Editing a nanobody against an HK97 gp10 family phage protein

The target, an HK97 gp10 family phage protein from Limosilactobacillus (possibly one domain of it): MSKNFVKLEGITELSNGLKDRTHMSDVKAIVKQNGAELQSKAQDNMDQAYTKGYSTGATKRSTSVRIADRGLTAIVGPHTKYFSYLEYGTRFMDAKPTLGPALTYQALRFVDQLNRLFM

The starting nanobody: EVQLVESGGGLVQPGGSLRLSCAASGSTISTYATAWYRQAPGKGRELVAGILSSGSTLYADSVKGRFTISRDNAKNTLYLQMNSLRPEDTAVYYCAFMGLRRGNPGITAYWGQGTLVTVSS

A model of the two together, with the target as the first chain:
Amino acid sequence: MSKNFVKLEGITELSNGLKDRTHMSDVKAIVKQNGAELQSKAQDNMDQAYTKGYSTGATKRSTSVRIADRGLTAIVGPHTKYFSYLEYGTRFMDAKPTLGPALTYQALRFVDQLNRLFM
Amino acid sequence: EVQLVESGGGLVQPGGSLRLSCAASGSTISTYATAWYRQAPGKGRELVAGILSSGSTLYADSVKGRFTISRDNAKNTLYLQMNSLRPEDTAVYYCAFMGLRRGNPGITAYWGQGTLVTVSS
């Protein structure tokens, strides 16, 4: 399915301690907040990467966050048809990654916040 | 399959120094966001320092100016230089690599087994 989005999953191997269910409302809050931060970071990366000839701002404006899995997953990505060419490049155009780097950056913070919920 | 092996932990006096290493196999370190986390007894794992694929770094406030994260892409190894160590730095230190899973929009985290650092008189 879609190649235009990434996920932050609140119950994943990202946190070795997350199997404890006593903090599920806090996990959902962290997922929501980190989804919003990931969206913002991706959009900031797009501002820096998409300087000429490739963007009218449509990809940035189409970038959305959706909460899924009863609040335990944030799904973030743009909705333009040409995003994959920008992110991964083509034979004729070098890749300009934005969403992948935003995800890996945000994952470090996400894991830190989730781990702070558990002892 | 990515495997991470930490080394360099041990017992050290307050004010001392240690250098932690995290040797990676099965994939190239430069494509990941990489970090050191630590877990003190009775607490969760907390982020100590991270270095992104771009080379940008970040540090927990409690270690700024004392700890330096670095990597050697040729050796496929992540480092944490810890100076001016304090008893509150006592913890098991874990390295973590975070990247996109092939064919999956979610992130995959790989963890080492940890190396114990004890700072005590």

The site combined a helical stretch of the target, from G100 to R116, with residues near its N-terminus. The binder's CDR3 lay against target F5, K7, L14 and the helix, CDR1 met T104 and L108, and CDR2 met Y105. Framework residues covered the far end of the helix, where binder E46 formed a salt bridge with target R116. Numbering is sequential along each chain rather than by an antibody scheme. All structures and binding effects here are computed estimates that would need confirming by experiment.

Variant L100I had far lower predicted affinity than the starting design. This CDR3 leucine had rested on target L103, and with isoleucine no reliable binding arrangement emerged. The two are equal in size, but isoleucine branches next to the backbone, which may have constrained the loop.

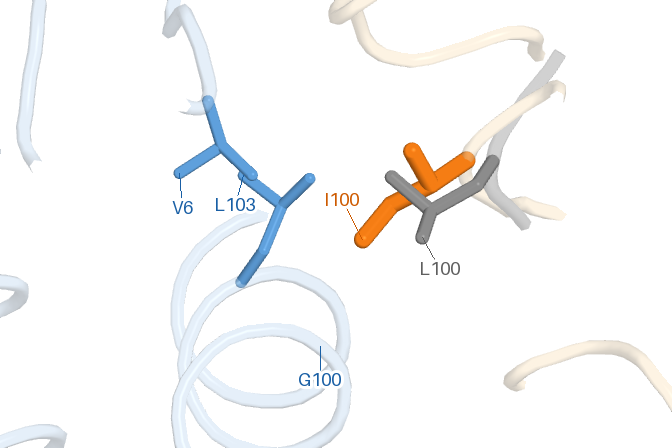
Binder edit L100I near target V6, G100 and L103, with the old side chain gray, the new one orange and target residues blue. Dashes in these pictures mark polar contacts in a single prediction; some don't hold up in repeat predictions, and the text doesn't count them.

The starting binder was next altered by G99L in CDR3. Its modelled grip was greatly loosened. The glycine had only grazed target T104, and the variant could not be placed with confidence. Leucine may have lacked room or forbidden a bend that glycine allows.

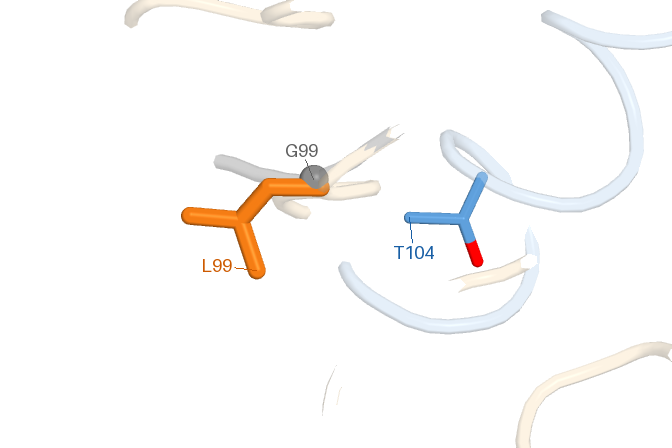
G99L laid onto the earlier design's pose, beside target T104.

With A33P engineered into CDR1, the binder was predicted to be a far looser partner. Alanine had fitted against target T104 and L108, whereas proline gave no dependable complex. Proline restricts the backbone and lacks an amide hydrogen, so it may have distorted this contact.

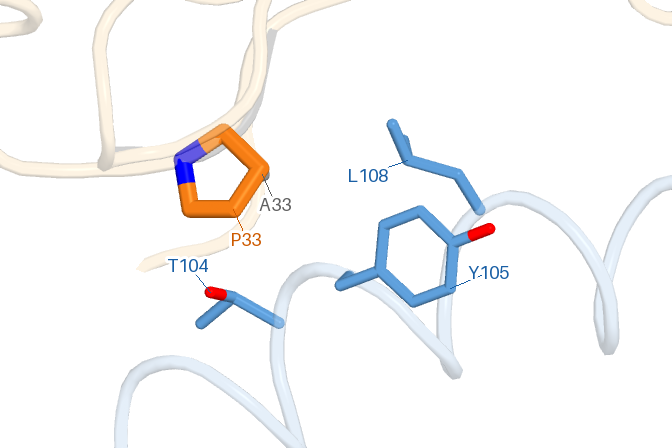
A33P laid onto the earlier design's pose, with target T104, Y105 and L108.

A35F, also in CDR1, rendered the binder less sticky in the prediction. The alanine had just brushed target L108, and the variant's placement was uncertain. A light contact need not mean spare room, and the ring was probably too bulky.

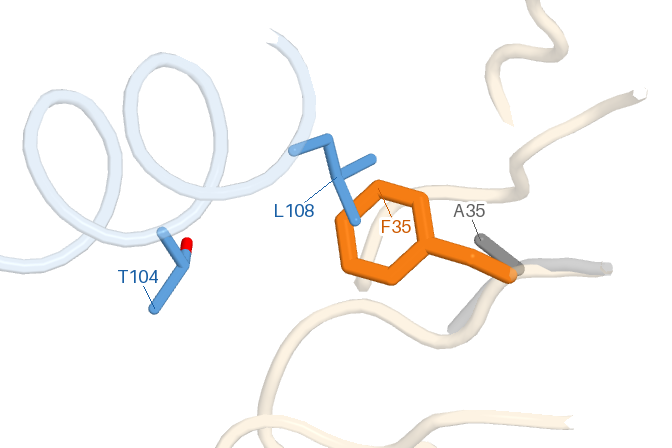
A35F laid onto the earlier design's pose, with target T104 and L108.

When I107S was tried in CDR3, modelled binding dropped sharply. Isoleucine had nestled among target L14, L103, T104 and A107, and serine left no convincing complex. A small polar side chain presumably could not cover this largely hydrophobic patch.

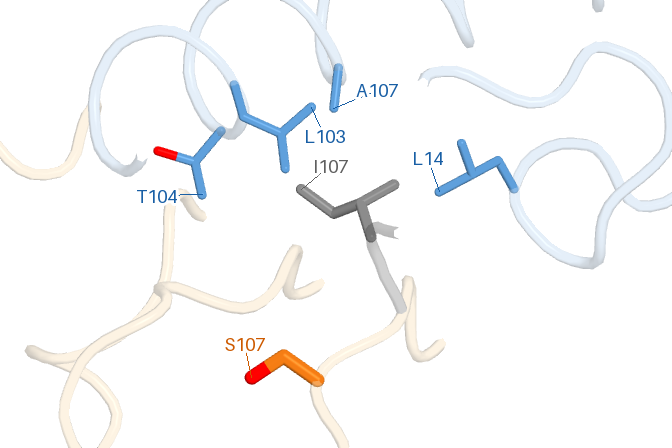
I107S laid onto the earlier design's pose, with target L14, L103, T104 and A107.

Variant N104G had higher predicted affinity than the starting design and became the best design so far. This CDR3 asparagine had made no lasting contact, and glycine merely grazed target M1. The contacts did not explain the gain, though glycine may have eased the turn before binder P105.

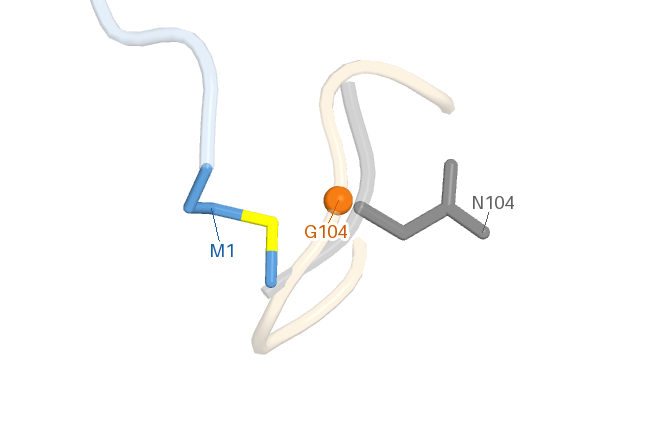
N104G beside target M1.

That binder was then altered by T31S in CDR1 with L100N and A109S in CDR3. Its computed grip was tightened, and all three edits were carried forward. Binder positions 31 and 109 had no steady target contact before or after. Position 100 shifted from target L103 to G100, whose exposed backbone could suit a polar amide. That was the visible change, but no edit could be credited alone.

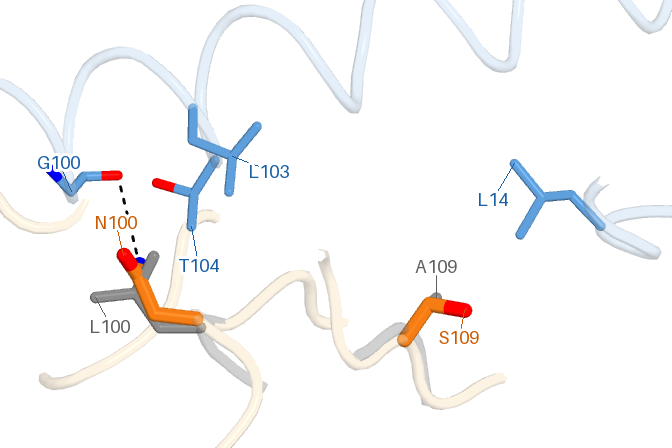
L100N and A109S with target L14, G100, L103 and T104.

With L52K engineered into CDR2, the target was expected to find the binder a much looser partner than the best design so far. Leucine had lain against the ring of target Y105, and the lysine variant had no reliable placement. A charge was probably costly at this hydrophobic contact.

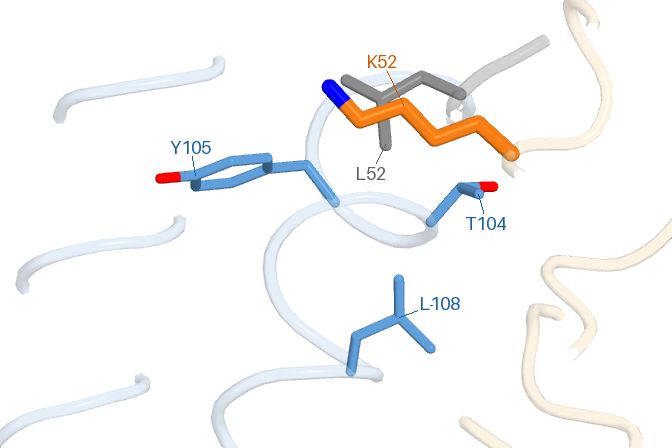
L52K with target T104, Y105 and L108.

S53D in CDR2, with P105K and G106R in CDR3, rendered the binder far less sticky in the model. The serine had grazed target P101, and the glycine K7 and L103. The proline had covered target F5, V6 and K7 while sharing a backbone hydrogen bond with K7. No trustworthy complex remained. Two positive charges beside target K7 may have been unfavorable, but the edits were not separated.

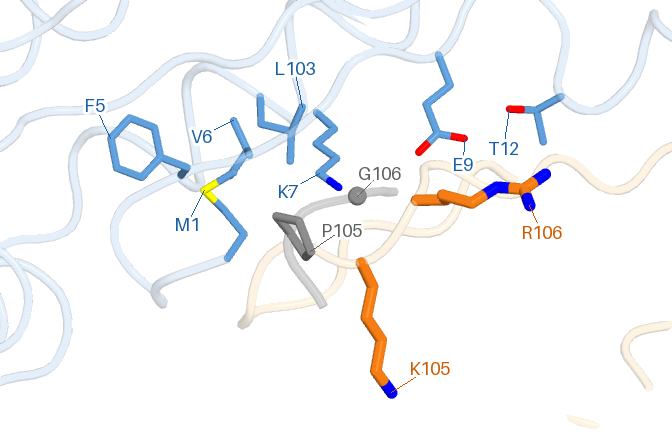
P105K and G106R with target residues including F5, V6, K7 and L103.

L58K was tried in CDR2, and predicted binding dropped. Lysine still lay on target Y105, as leucine had. Binder G44 gained a backbone hydrogen bond with target F118 and binder R101 a salt bridge with target E9, while binder L47 lost target L108. The new polar links evidently did not make up for what may have been poorer hydrophobic packing.

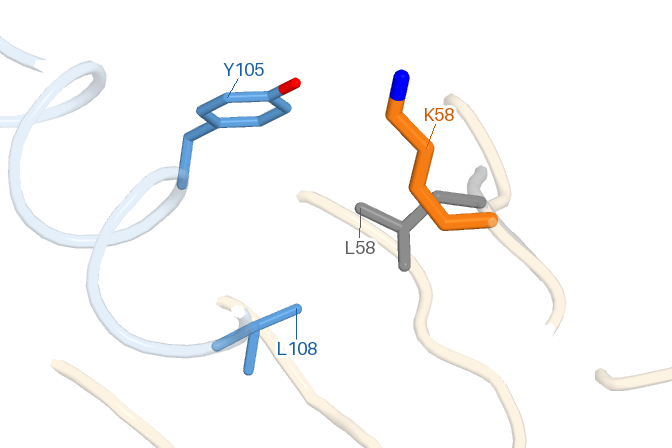
L58K with target Y105 and L108.

The variant combining A33F in CDR1 with M98L and I107W in CDR3 had far lower predicted affinity than the best design so far. All three original residues had touched the target helix, with methionine spanning T104, A107, L108 and V111. The variant found no convincing fit. Two large rings may have crowded the interface, though the responsible edit was unknown.

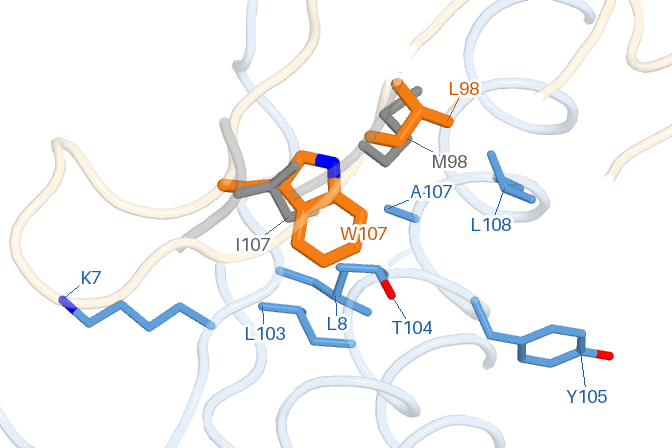
I107W and M98L laid onto the earlier design's pose, with target residues including L8, L103, T104, A107 and L108.

The binder was altered by L58A. Its predicted grip was greatly loosened, and its position on the target became uncertain. Alanine was probably too short to reach target Y105 as leucine had. This would also fit the milder loss with lysine, whose long chain kept that contact.

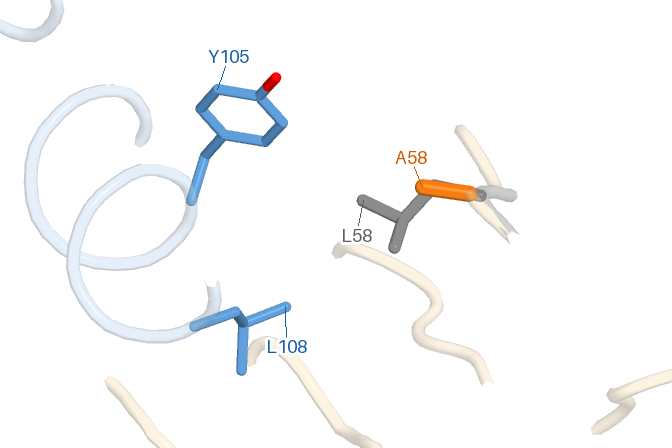
L58A laid onto the earlier design's pose, with target Y105 and L108.

With P105V engineered in, the binder was computed to be a looser partner. Valine kept proline's contacts with target F5, V6 and K7, including the backbone hydrogen bond. Binder I107 gained target L8, while binder N100 lost target G100. With the local contacts unchanged, proline's advantage may have lain in shaping the loop.

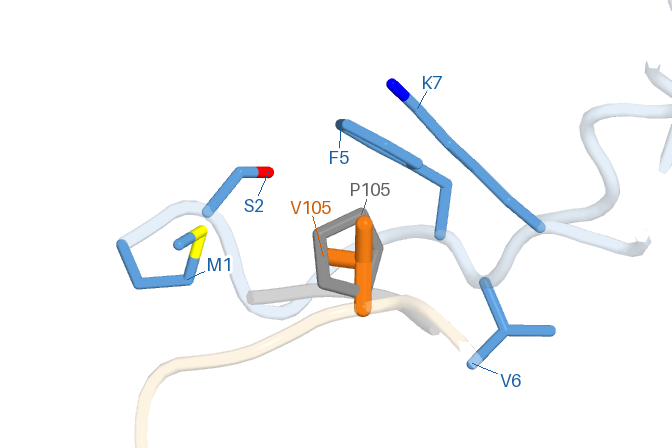
P105V with target M1, S2, F5, V6 and K7.

T34I, L52V and P105W, one in each CDR, rendered the binder far less sticky in the prediction. Position 34 lost its faint touch on target L108, and valine kept Y105. Tryptophan retained target F5 and the hydrogen bond to K7, but no longer packed against V6 or K7. Binder Y32 gained target T104 and binder R101 paired with E9, while binder N100 lost G100. A reshaped CDR3 was a plausible cause, though not an isolated one.

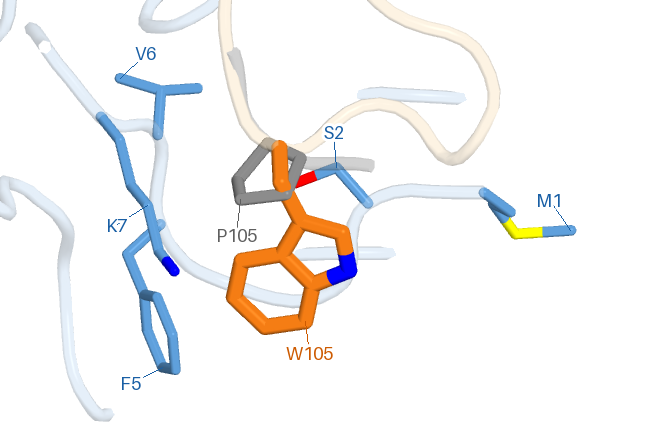
P105W with target M1, S2, F5, V6 and K7.

I107F was tried, and modelled binding rose, making this the best design so far. Isoleucine had by then been touching only target L103 and A107. Phenylalanine kept both and added L8, F110 and V111, apparently filling a hydrophobic hollow between the target's strand and helix. Binder R101 also formed the salt bridge with target E9, but since weaker variants had shown it too, the packing was the likelier explanation.

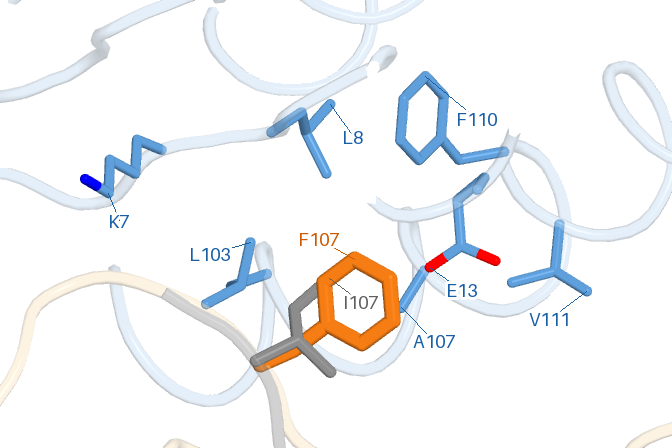
I107F with target K7, L8, E13, L103, A107, F110 and V111.

The variant carrying N100E, P105E and F107Y had far lower predicted affinity than the best design so far. It replaced an asparagine now hydrogen-bonded to the backbone of target G100, the proline on the strand and the ring in the hollow, and gave no reliable complex. Glutamate cannot donate that hydrogen bond, and tyrosine would bring a hydroxyl among hydrophobic residues, but any of the three edits could have contributed.

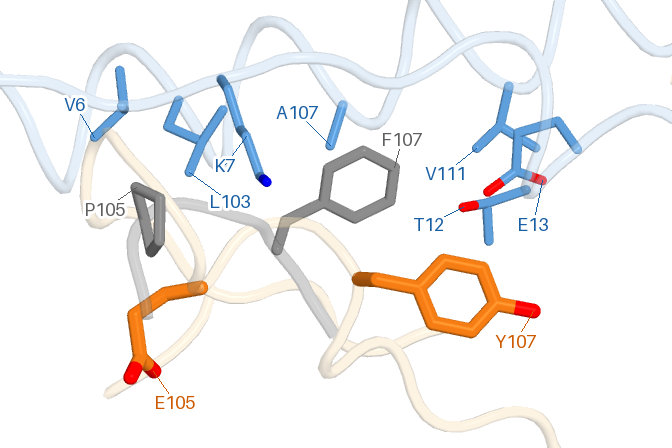
F107Y and P105E laid onto the earlier design's pose, with target residues including V6, K7, L103, A107 and V111.

The binder was altered by L52F, P105T and F107L. Its computed grip was greatly loosened. The ring at position 52 added target T104 and L108 to Y105. Threonine kept the backbone bond to target K7 but packed only against K3 and F5, and leucine at 107 retained just A107. Binder L58 lost target Y105, M98 lost T104, and N100 lost its hydrogen bond. These losses probably outweighed the wider contact at 52, though the edits could not be judged individually.

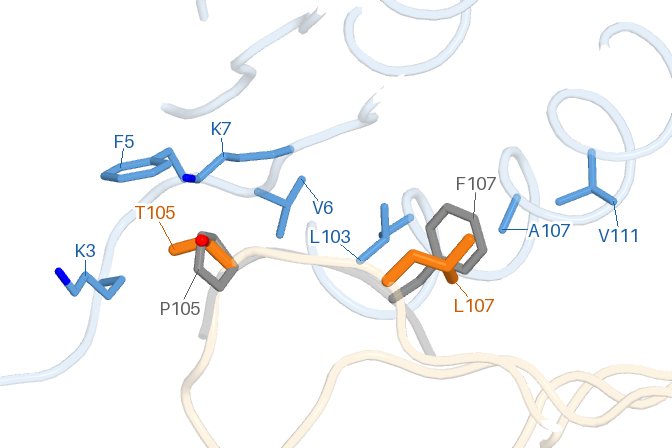
F107L and P105T with target K3, F5, V6, K7, L103, A107 and V111.

The best design overall carried T31S, L100N, N104G, I107F and A109S. It had a confidently modelled interface and was predicted to bind far better than the start: EVQLVESGGGLVQPGGSLRLSCAASGSTISSYATAWYRQAPGKGRELVAGILSSGSTLYADSVKGRFTISRDNAKNTLYLQMNSLRPEDTAVYYCAFMGNRRGGPGFTSYWGQGTLVTVSS

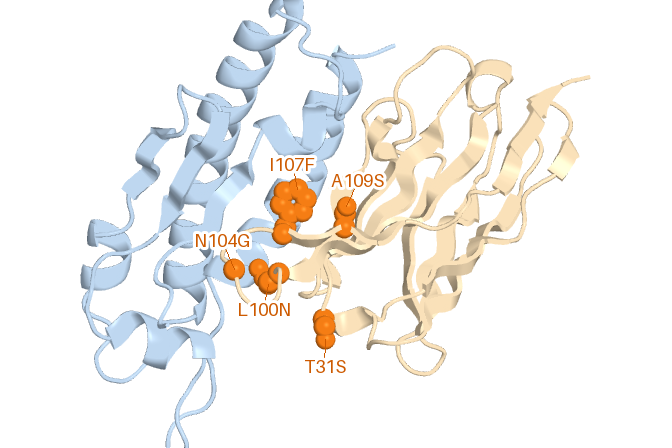
The whole final complex, with the target pale blue, the binder pale orange and side chains that differ from the start as orange spheres.

The predictions favored hydrophobic coverage of this target's helix, with side chains matched to the space available. Binder F107 filled the hollow formed by target L8, L103, A107, F110 and V111, and M98 spanned the adjoining helix face. Small alanines at binder positions 33 and 35 suited target L108, while leucines at 52 and 58 suited target Y105. Framework Y37, R45, E46, L47 and W111 held the helix from L108 to R116 through packing, hydrogen bonds and a salt bridge, although none was varied.

In CDR3, the predictions favored glycine at 99 and 104, and proline at 105 against the target's N-terminal strand. Asparagine at 100 bonded to the backbone of target G100, although it was never tested alone. They disfavored lysine or too short a side chain against target Y105, serine at binder position 107, a bulky ring at 35, proline at 33, leucine at 99, isoleucine at 100 and valine at 105. An extra salt bridge was not enough to rescue predicted binding when other contacts were lost.